Nanobody design against a Listeria helix-hairpin-helix domain-containing protein

The target was a helix-hairpin-helix domain-containing protein from Listeria, possibly a single domain of it, with the sequence: MLTNLILLPGIGKKMVLMIIEIGIEEVADLWGRNPLVLYEDTCDMRGERMDPCVLYTYRCAVYVAETDVAEQVVE

The starting nanobody, numbered sequentially rather than by an antibody scheme, was: DVQLVESGGGVVQPGGSLRLSCVASGYTSSIFAMGWYRQAPGKEREKVAHIVYNGNTYYADSAKGRFTISRDESKNTVYLQMNSLRPEDTAAYYCRAKIRGSGEEYWGQGTLVTVSS

Computed backbone of the complex, before any changes:
């Protein structure tokens, strides 16, 4: 399925691929998730400590997903 | 549902070895990572090691160089080879599986490891 993750502010194709790698396929899947846990999963998948900007990106992505605007972008 | 069954615990002398096994069954194709946690009496549960579905591994500092996590060809069974065991390794060891996407966790019932003279 095509993903609406690319519509999140500040998220490009490279970040979308990292998010999909941990099994998050669309913006709605981010609702209620812990950004630190998502960051740690990405680090585990990549086999290295990722730049802290990745954690900040997960924080923003979860925040946007938890607002009505982000959830309404799906489909 | 994912079910996890551990085995291989027991009593061993310091310096000895044990191999723990964890067999996953049910909807195992969605597992993101499998691994081992341990909890000694009166202490918080701590991660020991885990293996991600792509083969990457992680070890806690206390386990590095002594313990090896691996899995079989089916990827449904995960092992923890524990060498050079010390009394501080005495704990209940729990297998954990984390589901891809949802992050849902499944746990085994635990297997007891006792390291004593």
């Amino acid at each position: 399925m095509l993903t609406n993750l690319i519509l999140l502010p500040g998220i490009g194709k490279k970040m979308v691929l990292m998010i999909i790698e941990i099994g998050i396929e669309e913006v709605a899947d981010l609702w209620g998730r812990n950004p630190l846990v998502l960051y740690e999963d990405t680090c585990d998948m990549r086999g290295e400590r990722m730049d802290p900007c990745v954690l900040y990106t997960y924080r923003c992505a979860v925040y946007v997903a938890e607002t009505d605007v982000a959830e309404q972008v799906v489909e | 549902d994912v079910q996890l069954v551990e085995s291989g615990g027991g009593v061993v002398q310091p310096g000895g070895s044990l191999r723990l096994s964890c067999v996953a069954s049910g909807y195992t194709s969605s597992i993101f990572a499998m691994g081992w946690y341990r909890q000694a009496p009166g202490k918080e549960r701590e991660k020991v090691a885990h293996i991600v579905y792509n083969g990457n591994t992680y070890y806690a500092d206390s386990a590095k160089g002594r313990f090896t996590i691996s899995r079989d060809e089916s990827k449904n069974t995960v092992y923890l080879q524990m060498n050079s065991l010390r009394p501080e390794d005495t704990a209940a060891y729990y297998c954990r599986a984390k589901i891809r996407g949802s992050g849902e966790e499944y746990w085994g019932q635990g297997t007891l490891v006792t390291v004593s003279s």

All structures and shifts in binding described here were computed, not measured.

1. The change G101L was made in the binder's CDR3, where the glycine backbone had hydrogen-bonded to the target's I22 backbone and to R33. It was predicted to strengthen binding and became the current lead. The leucine lay against target I22, I24 and R33, while its backbone hydrogen-bonded to D41. Elsewhere, binder K47 gained a salt bridge to target D44, and CDR2 lost several contacts while gaining others through H50. The benefit probably came from covering a largely nonpolar patch that glycine could not fill.

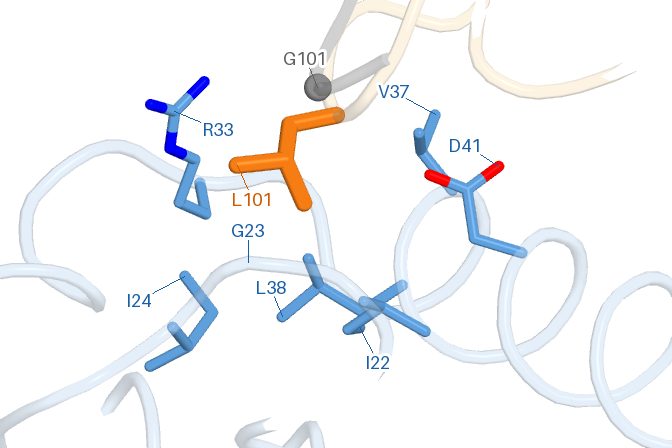
G101L near target I22, I24, R33 and D41, with the old binder laid onto the new pose (old residue gray, new side chain orange, target residues blue). Only one of the repeated predictions is pictured each time, with dashes for its possible hydrogen bonds; some don't hold up in repeat predictions, and the text doesn't count them.

2. L101V+S102Y altered that leucine and the neighboring CDR3 serine, which only grazed target V37. The pair was predicted to bind much worse. No reliable pose emerged, so there were no new contacts to read, and this step alone could not separate the smaller side chain at 101 from the bulkier one at 102.

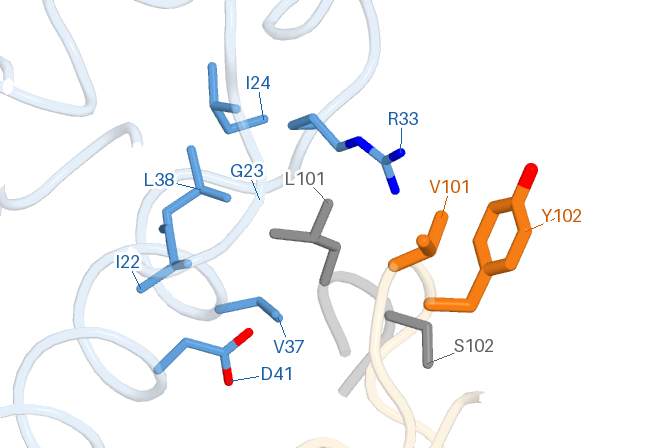
L101V+S102Y laid onto the earlier pose, with target I22, I24, R33 and V37.

3. F32H+Y53F involved two of the binder's aromatics. F32 in CDR1 rested on target I22, D41 and M45, and Y53 in CDR2 lay against M45 and hydrogen-bonded to the E21 backbone. The combination was computed to be unfavorable, and its placement was uncertain. Histidine is more polar than phenylalanine, and Y53F removes a hydrogen-bonding hydroxyl, so either could have been responsible.

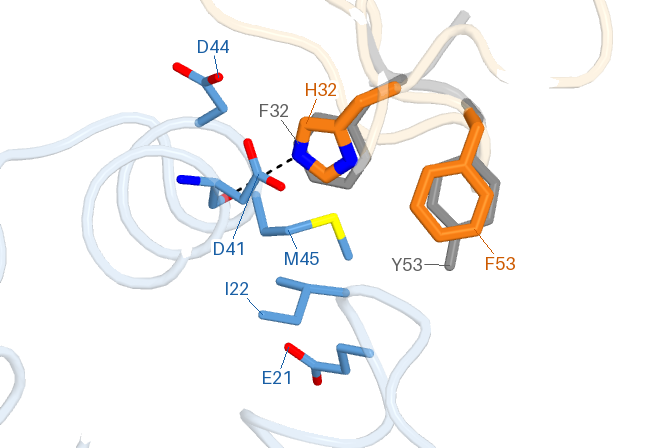
F32H+Y53F beside target E21, I22, D41 and M45.

4. Y53S took away the binder ring that covered target M45 and reached the E21 backbone. This was predicted to weaken binding sharply, and the model could not dock the variant convincingly. Serine was probably too short to keep either contact, and this version of the binder apparently depended on them.

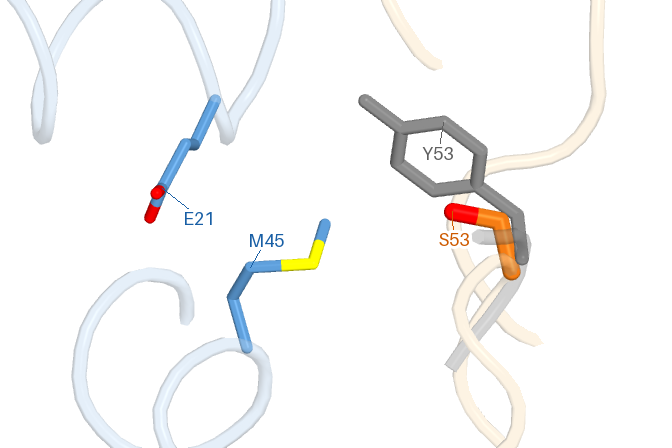
Y53S with target E21 and M45.

5. Y53D+Y58R put charges in place of two CDR2 tyrosines, the one at target E21 and M45 and another lying against target G47. The step was expected to hurt badly and gave no dependable pose. An aspartate close to E21 might have been repelled, but with two rings lost together the cause remained open.

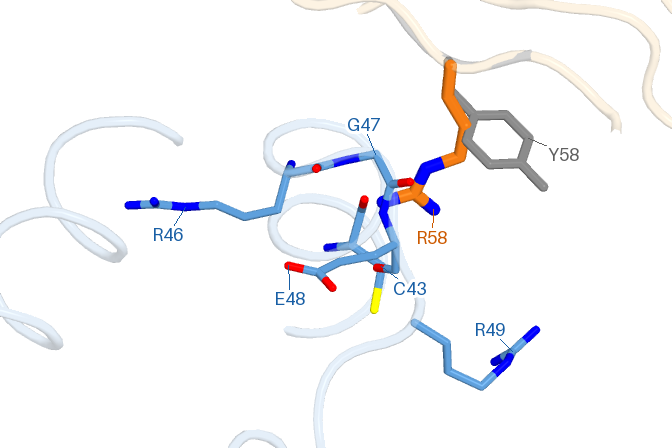
Y58R laid onto the earlier pose, near target R46, G47 and R49.

6. L101V, now on its own, shortened the binder side chain that touched target I22, I24 and R33. Predicted binding diminished greatly, with no trustworthy pose, so the valine was enough to account for step 2. Valine has less reach than leucine and branches right beside the backbone. It may have both underfilled the patch and disturbed the loop's hydrogen bond to target D41.

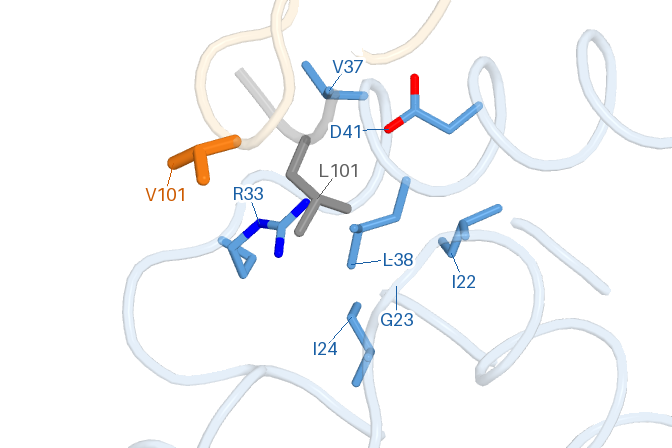
L101V among target I22, I24, R33 and D41.

7. F32P replaced the CDR1 ring that sat on target I22, D41 and M45. It was computed to be highly unfavorable, and the complex could not be modelled with confidence. Proline offers far less surface and restricts the backbone, so lost packing and a distorted loop were both plausible reasons.

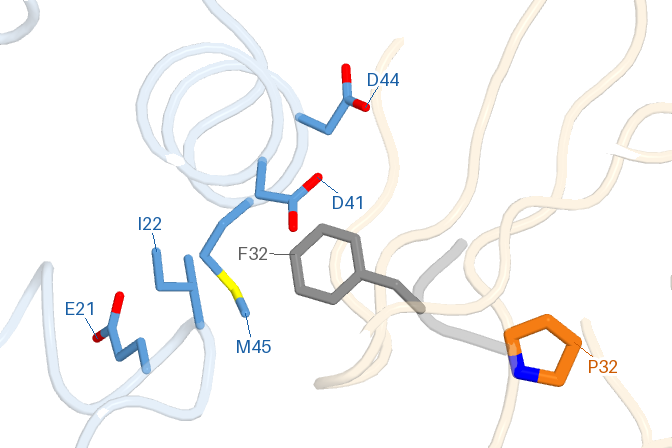
F32P laid onto the earlier pose, with target I22, D41 and M45.

8. R100D+L101R changed adjacent CDR3 residues. Binder R100 only brushed target I22, G23 and D41, whereas L101 was seated on I22, I24 and R33. The variant was predicted to bind far worse and lacked a credible pose. In the earlier arrangement, the aspartate would have been near target D41 and the arginine near R33, so like charges may have met at either position.

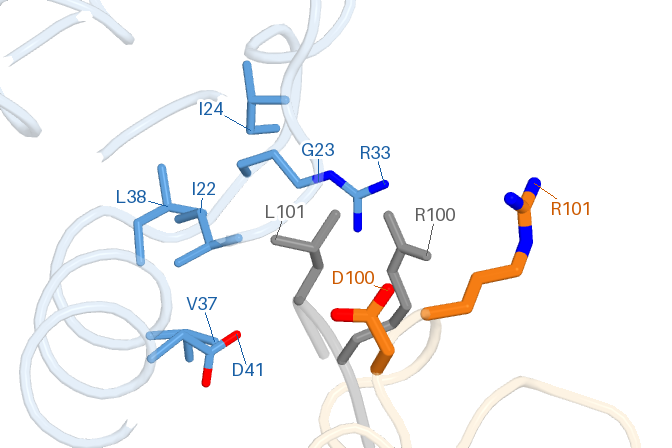
R100D+L101R laid onto the earlier pose, with target I22, I24, R33 and D41.

9. N54Q added one methylene to a CDR2 asparagine that lay against target M45. The change was predicted to weaken binding severely, leaving the pose unresolved. The longer amide may have fitted poorly in this turn, though a single packing contact did not explain so large an effect.

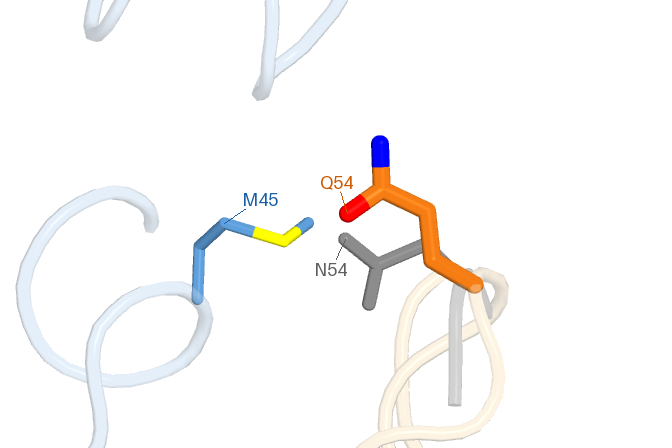
N54Q next to target M45.

10. K98S removed a CDR3 lysine that formed salt bridges with target D41 and D44. Predicted binding was essentially unchanged, and the current lead was kept. The serine made only slight contact with D44, but binder R96 now formed a salt bridge to that aspartate and binder F32 rested against it, while binder N56 lost its hydrogen bond to the target's M45 backbone. One positive charge seemed to have stood in for another.

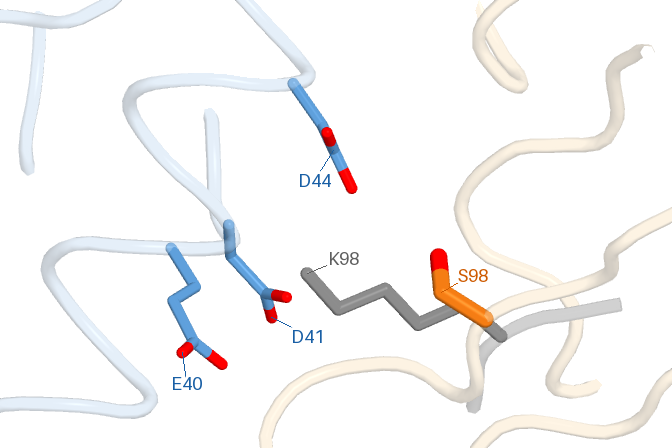
K98S opposite target E40, D41 and D44.

11. Y58R, by itself, exchanged the CDR2 ring on target G47 for a flexible, charged side chain. It was expected to hurt a great deal, and no convincing pose was found. This change could therefore have sufficed for the loss in step 5. A flat ring probably suited the exposed backbone at the glycine, and arginine may also have been repelled by the target's nearby R46 and R49.

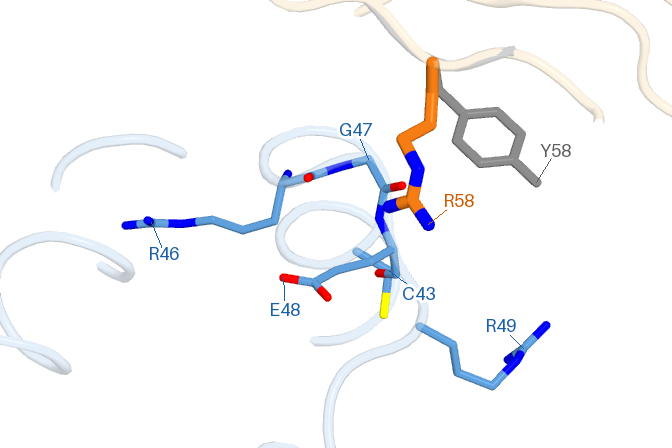
Y58R laid onto the earlier pose, beside target R46, G47 and R49.

12. Y53S+K98R replaced both the binder tyrosine at target E21 and M45 and the lysine paired with target D41 and D44. Together they were predicted to boost binding, and the variant became the current lead, with L101 retained. Binder R98 formed salt bridges with target E40, D41 and D44, lay along E40 and hydrogen-bonded to the V37 backbone, while S53 scarcely reached M45. Binder R96 also paired with D44, F32 traded target I22 for D44, and binder N54 and N56 lost contacts with M45. Arginine's broad guanidinium group can engage several acids along a helix, which may have made the tyrosine dispensable. Given step 4, K98R was the likelier source of the gain, but it was never tried alone.

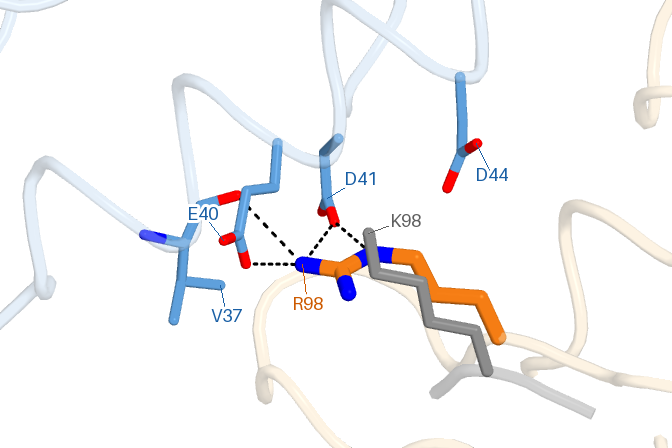
K98R with target V37, E40, D41 and D44.

13. F32D put a carboxylate in place of the CDR1 ring, which now lay across target D41, D44 and M45. This was computed to be very unfavorable, with no reliable placement of the binder. As with proline, the aromatic surface was lost, and here a negative charge would also have faced two target aspartates.

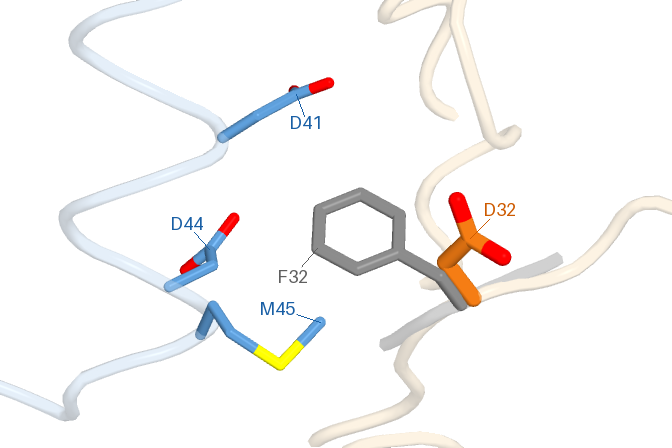
F32D laid onto the earlier pose, facing target D41, D44 and M45.

14. V52Y+L101I enlarged a CDR2 valine that touched target M45 and swapped the leucine on target I22, I24 and R33 for its isomer. Binding was predicted to diminish steeply, and the pose was uncertain. Isoleucine shares valine's branching beside the backbone, which fitted the explanation for step 6, but the tyrosine could equally have crowded M45.

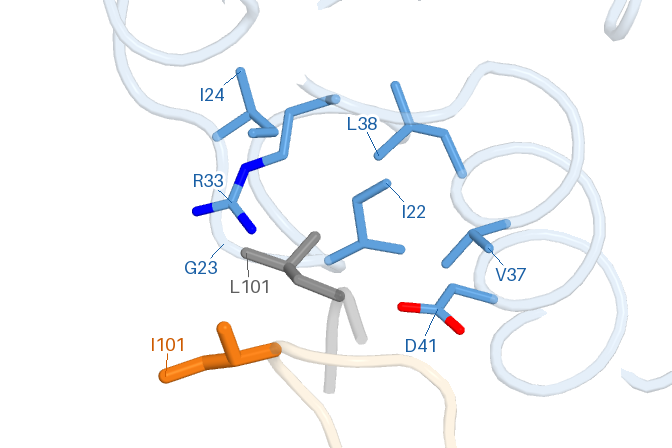
L101I laid onto the earlier pose, near target I22, I24 and R33.

15. F32Y+L101G added a hydroxyl to the binder ring over target D41, D44 and M45, and restored the original glycine opposite target I22, I24 and R33. The pair was predicted to bind much worse and could not be docked confidently. Losing the leucine was a likely contributor in light of step 1, so little could be concluded about tyrosine at 32.

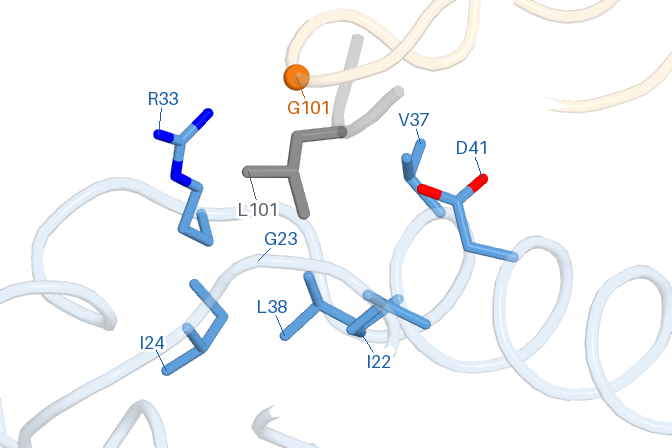
L101G laid onto the earlier pose, with target I22, I24 and R33.

16. G103I introduced a branched side chain at a CDR3 glycine that only skimmed target V37. It was predicted to weaken binding markedly, without a dependable pose. That faint contact did not explain the result, although the loop may have needed the flexibility or small size of glycine.

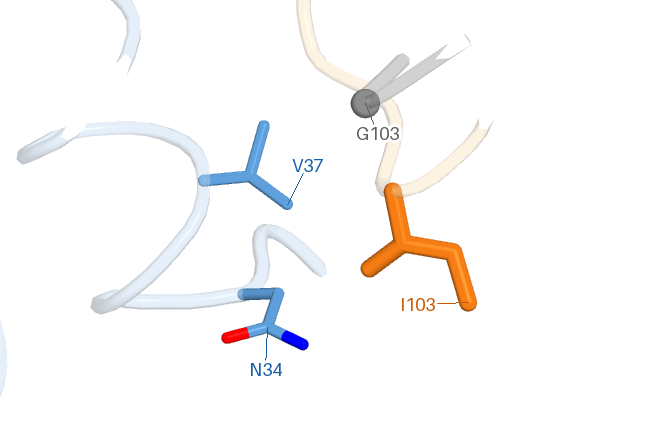
G103I near target N34 and V37.

17. Y58F+R100G trimmed two binder side chains. In the current lead, Y58 lay along target M45, R46 and G47 and hydrogen-bonded to the M45 backbone, while R100 hydrogen-bonded to the target's I22 backbone. The step was expected to hurt substantially and yielded no trustworthy pose. Each change probably removed a hydrogen bond, and their effects could not be separated.

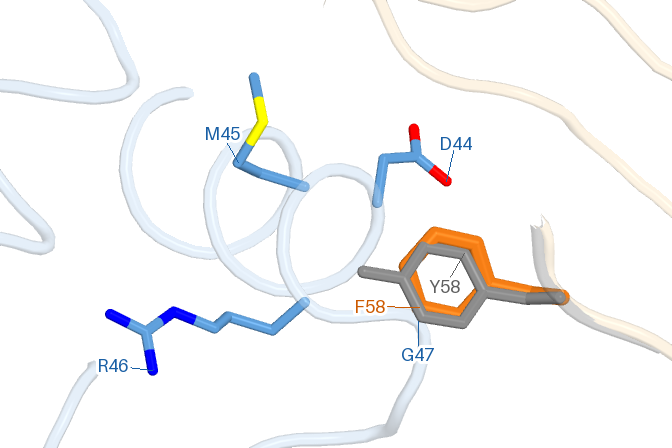
Y58F laid onto the earlier pose, along target M45, R46 and G47.

18. I99R placed a positive charge at a CDR3 position that made only glancing contact with target D41. It was computed to be favorable and became the current lead. The arginine hardly touched D41 either, so direct contacts did not account for the gain. Longer-range attraction to the acidic helix was one possibility.

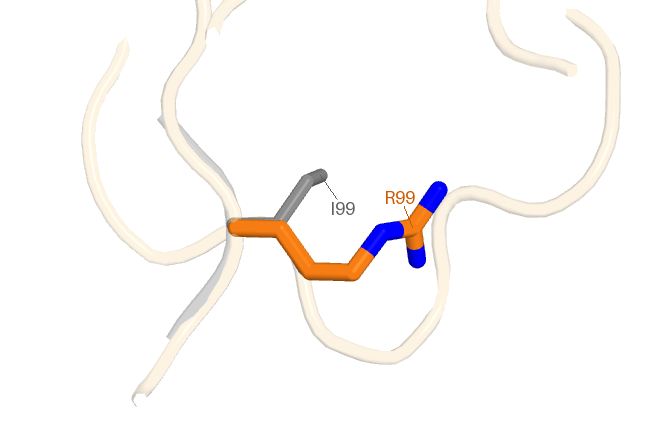
Close-up of I99R, with no target residue near enough to be drawn.

The best design came from step 18 and carried Y53S+K98R+I99R+G101L. It was predicted to bind far better than the starting nanobody, with a confidently modelled interface. Its sequence was: DVQLVESGGGVVQPGGSLRLSCVASGYTSSIFAMGWYRQAPGKEREKVAHIVSNGNTYYADSAKGRFTISRDESKNTVYLQMNSLRPEDTAAYYCRARRRLSGEEYWGQGTLVTVSS

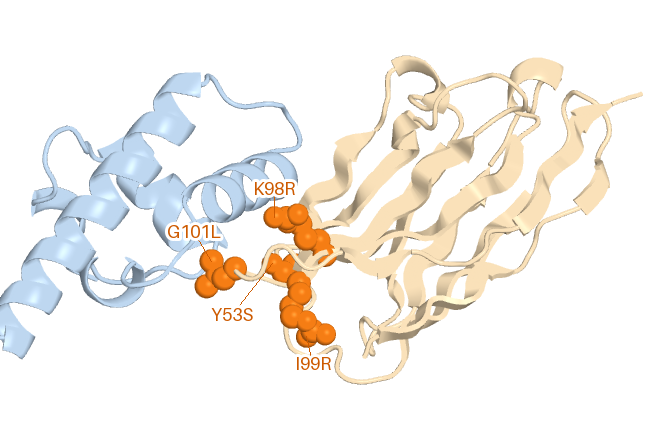
The final complex, with the target pale blue, the binder pale orange and the side chains that differ from the start as orange spheres.

Overall, the predictions favored a binder that met the target's acidic helix with positive charge and covered the neighboring surface with well-fitted nonpolar side chains. Binder R98 spanned target E40, D41 and D44, supported by R96 on D44, and a further arginine was favored at 99 despite little contact. Leucine was preferred at 101, against target I22, I24 and R33, with R100 also resting on I22. Binder F32 covered target D41, D44 and M45, while in CDR2, V52 touched M45, H50 hydrogen-bonded to the D44 backbone, and Y58 brought a ring and a hydrogen bond to the stretch from M45 to G47.

The predictions argued against aspartate or proline at binder position 32, glutamine at 54, arginine at 58, valine at 101 and isoleucine at 103, though these variants lacked reliable poses and the reasons remained inferences. Serine at 53 was tolerated only alongside R98, so the tyrosine there appeared worth keeping unless the binder had that broader hold on the acidic helix.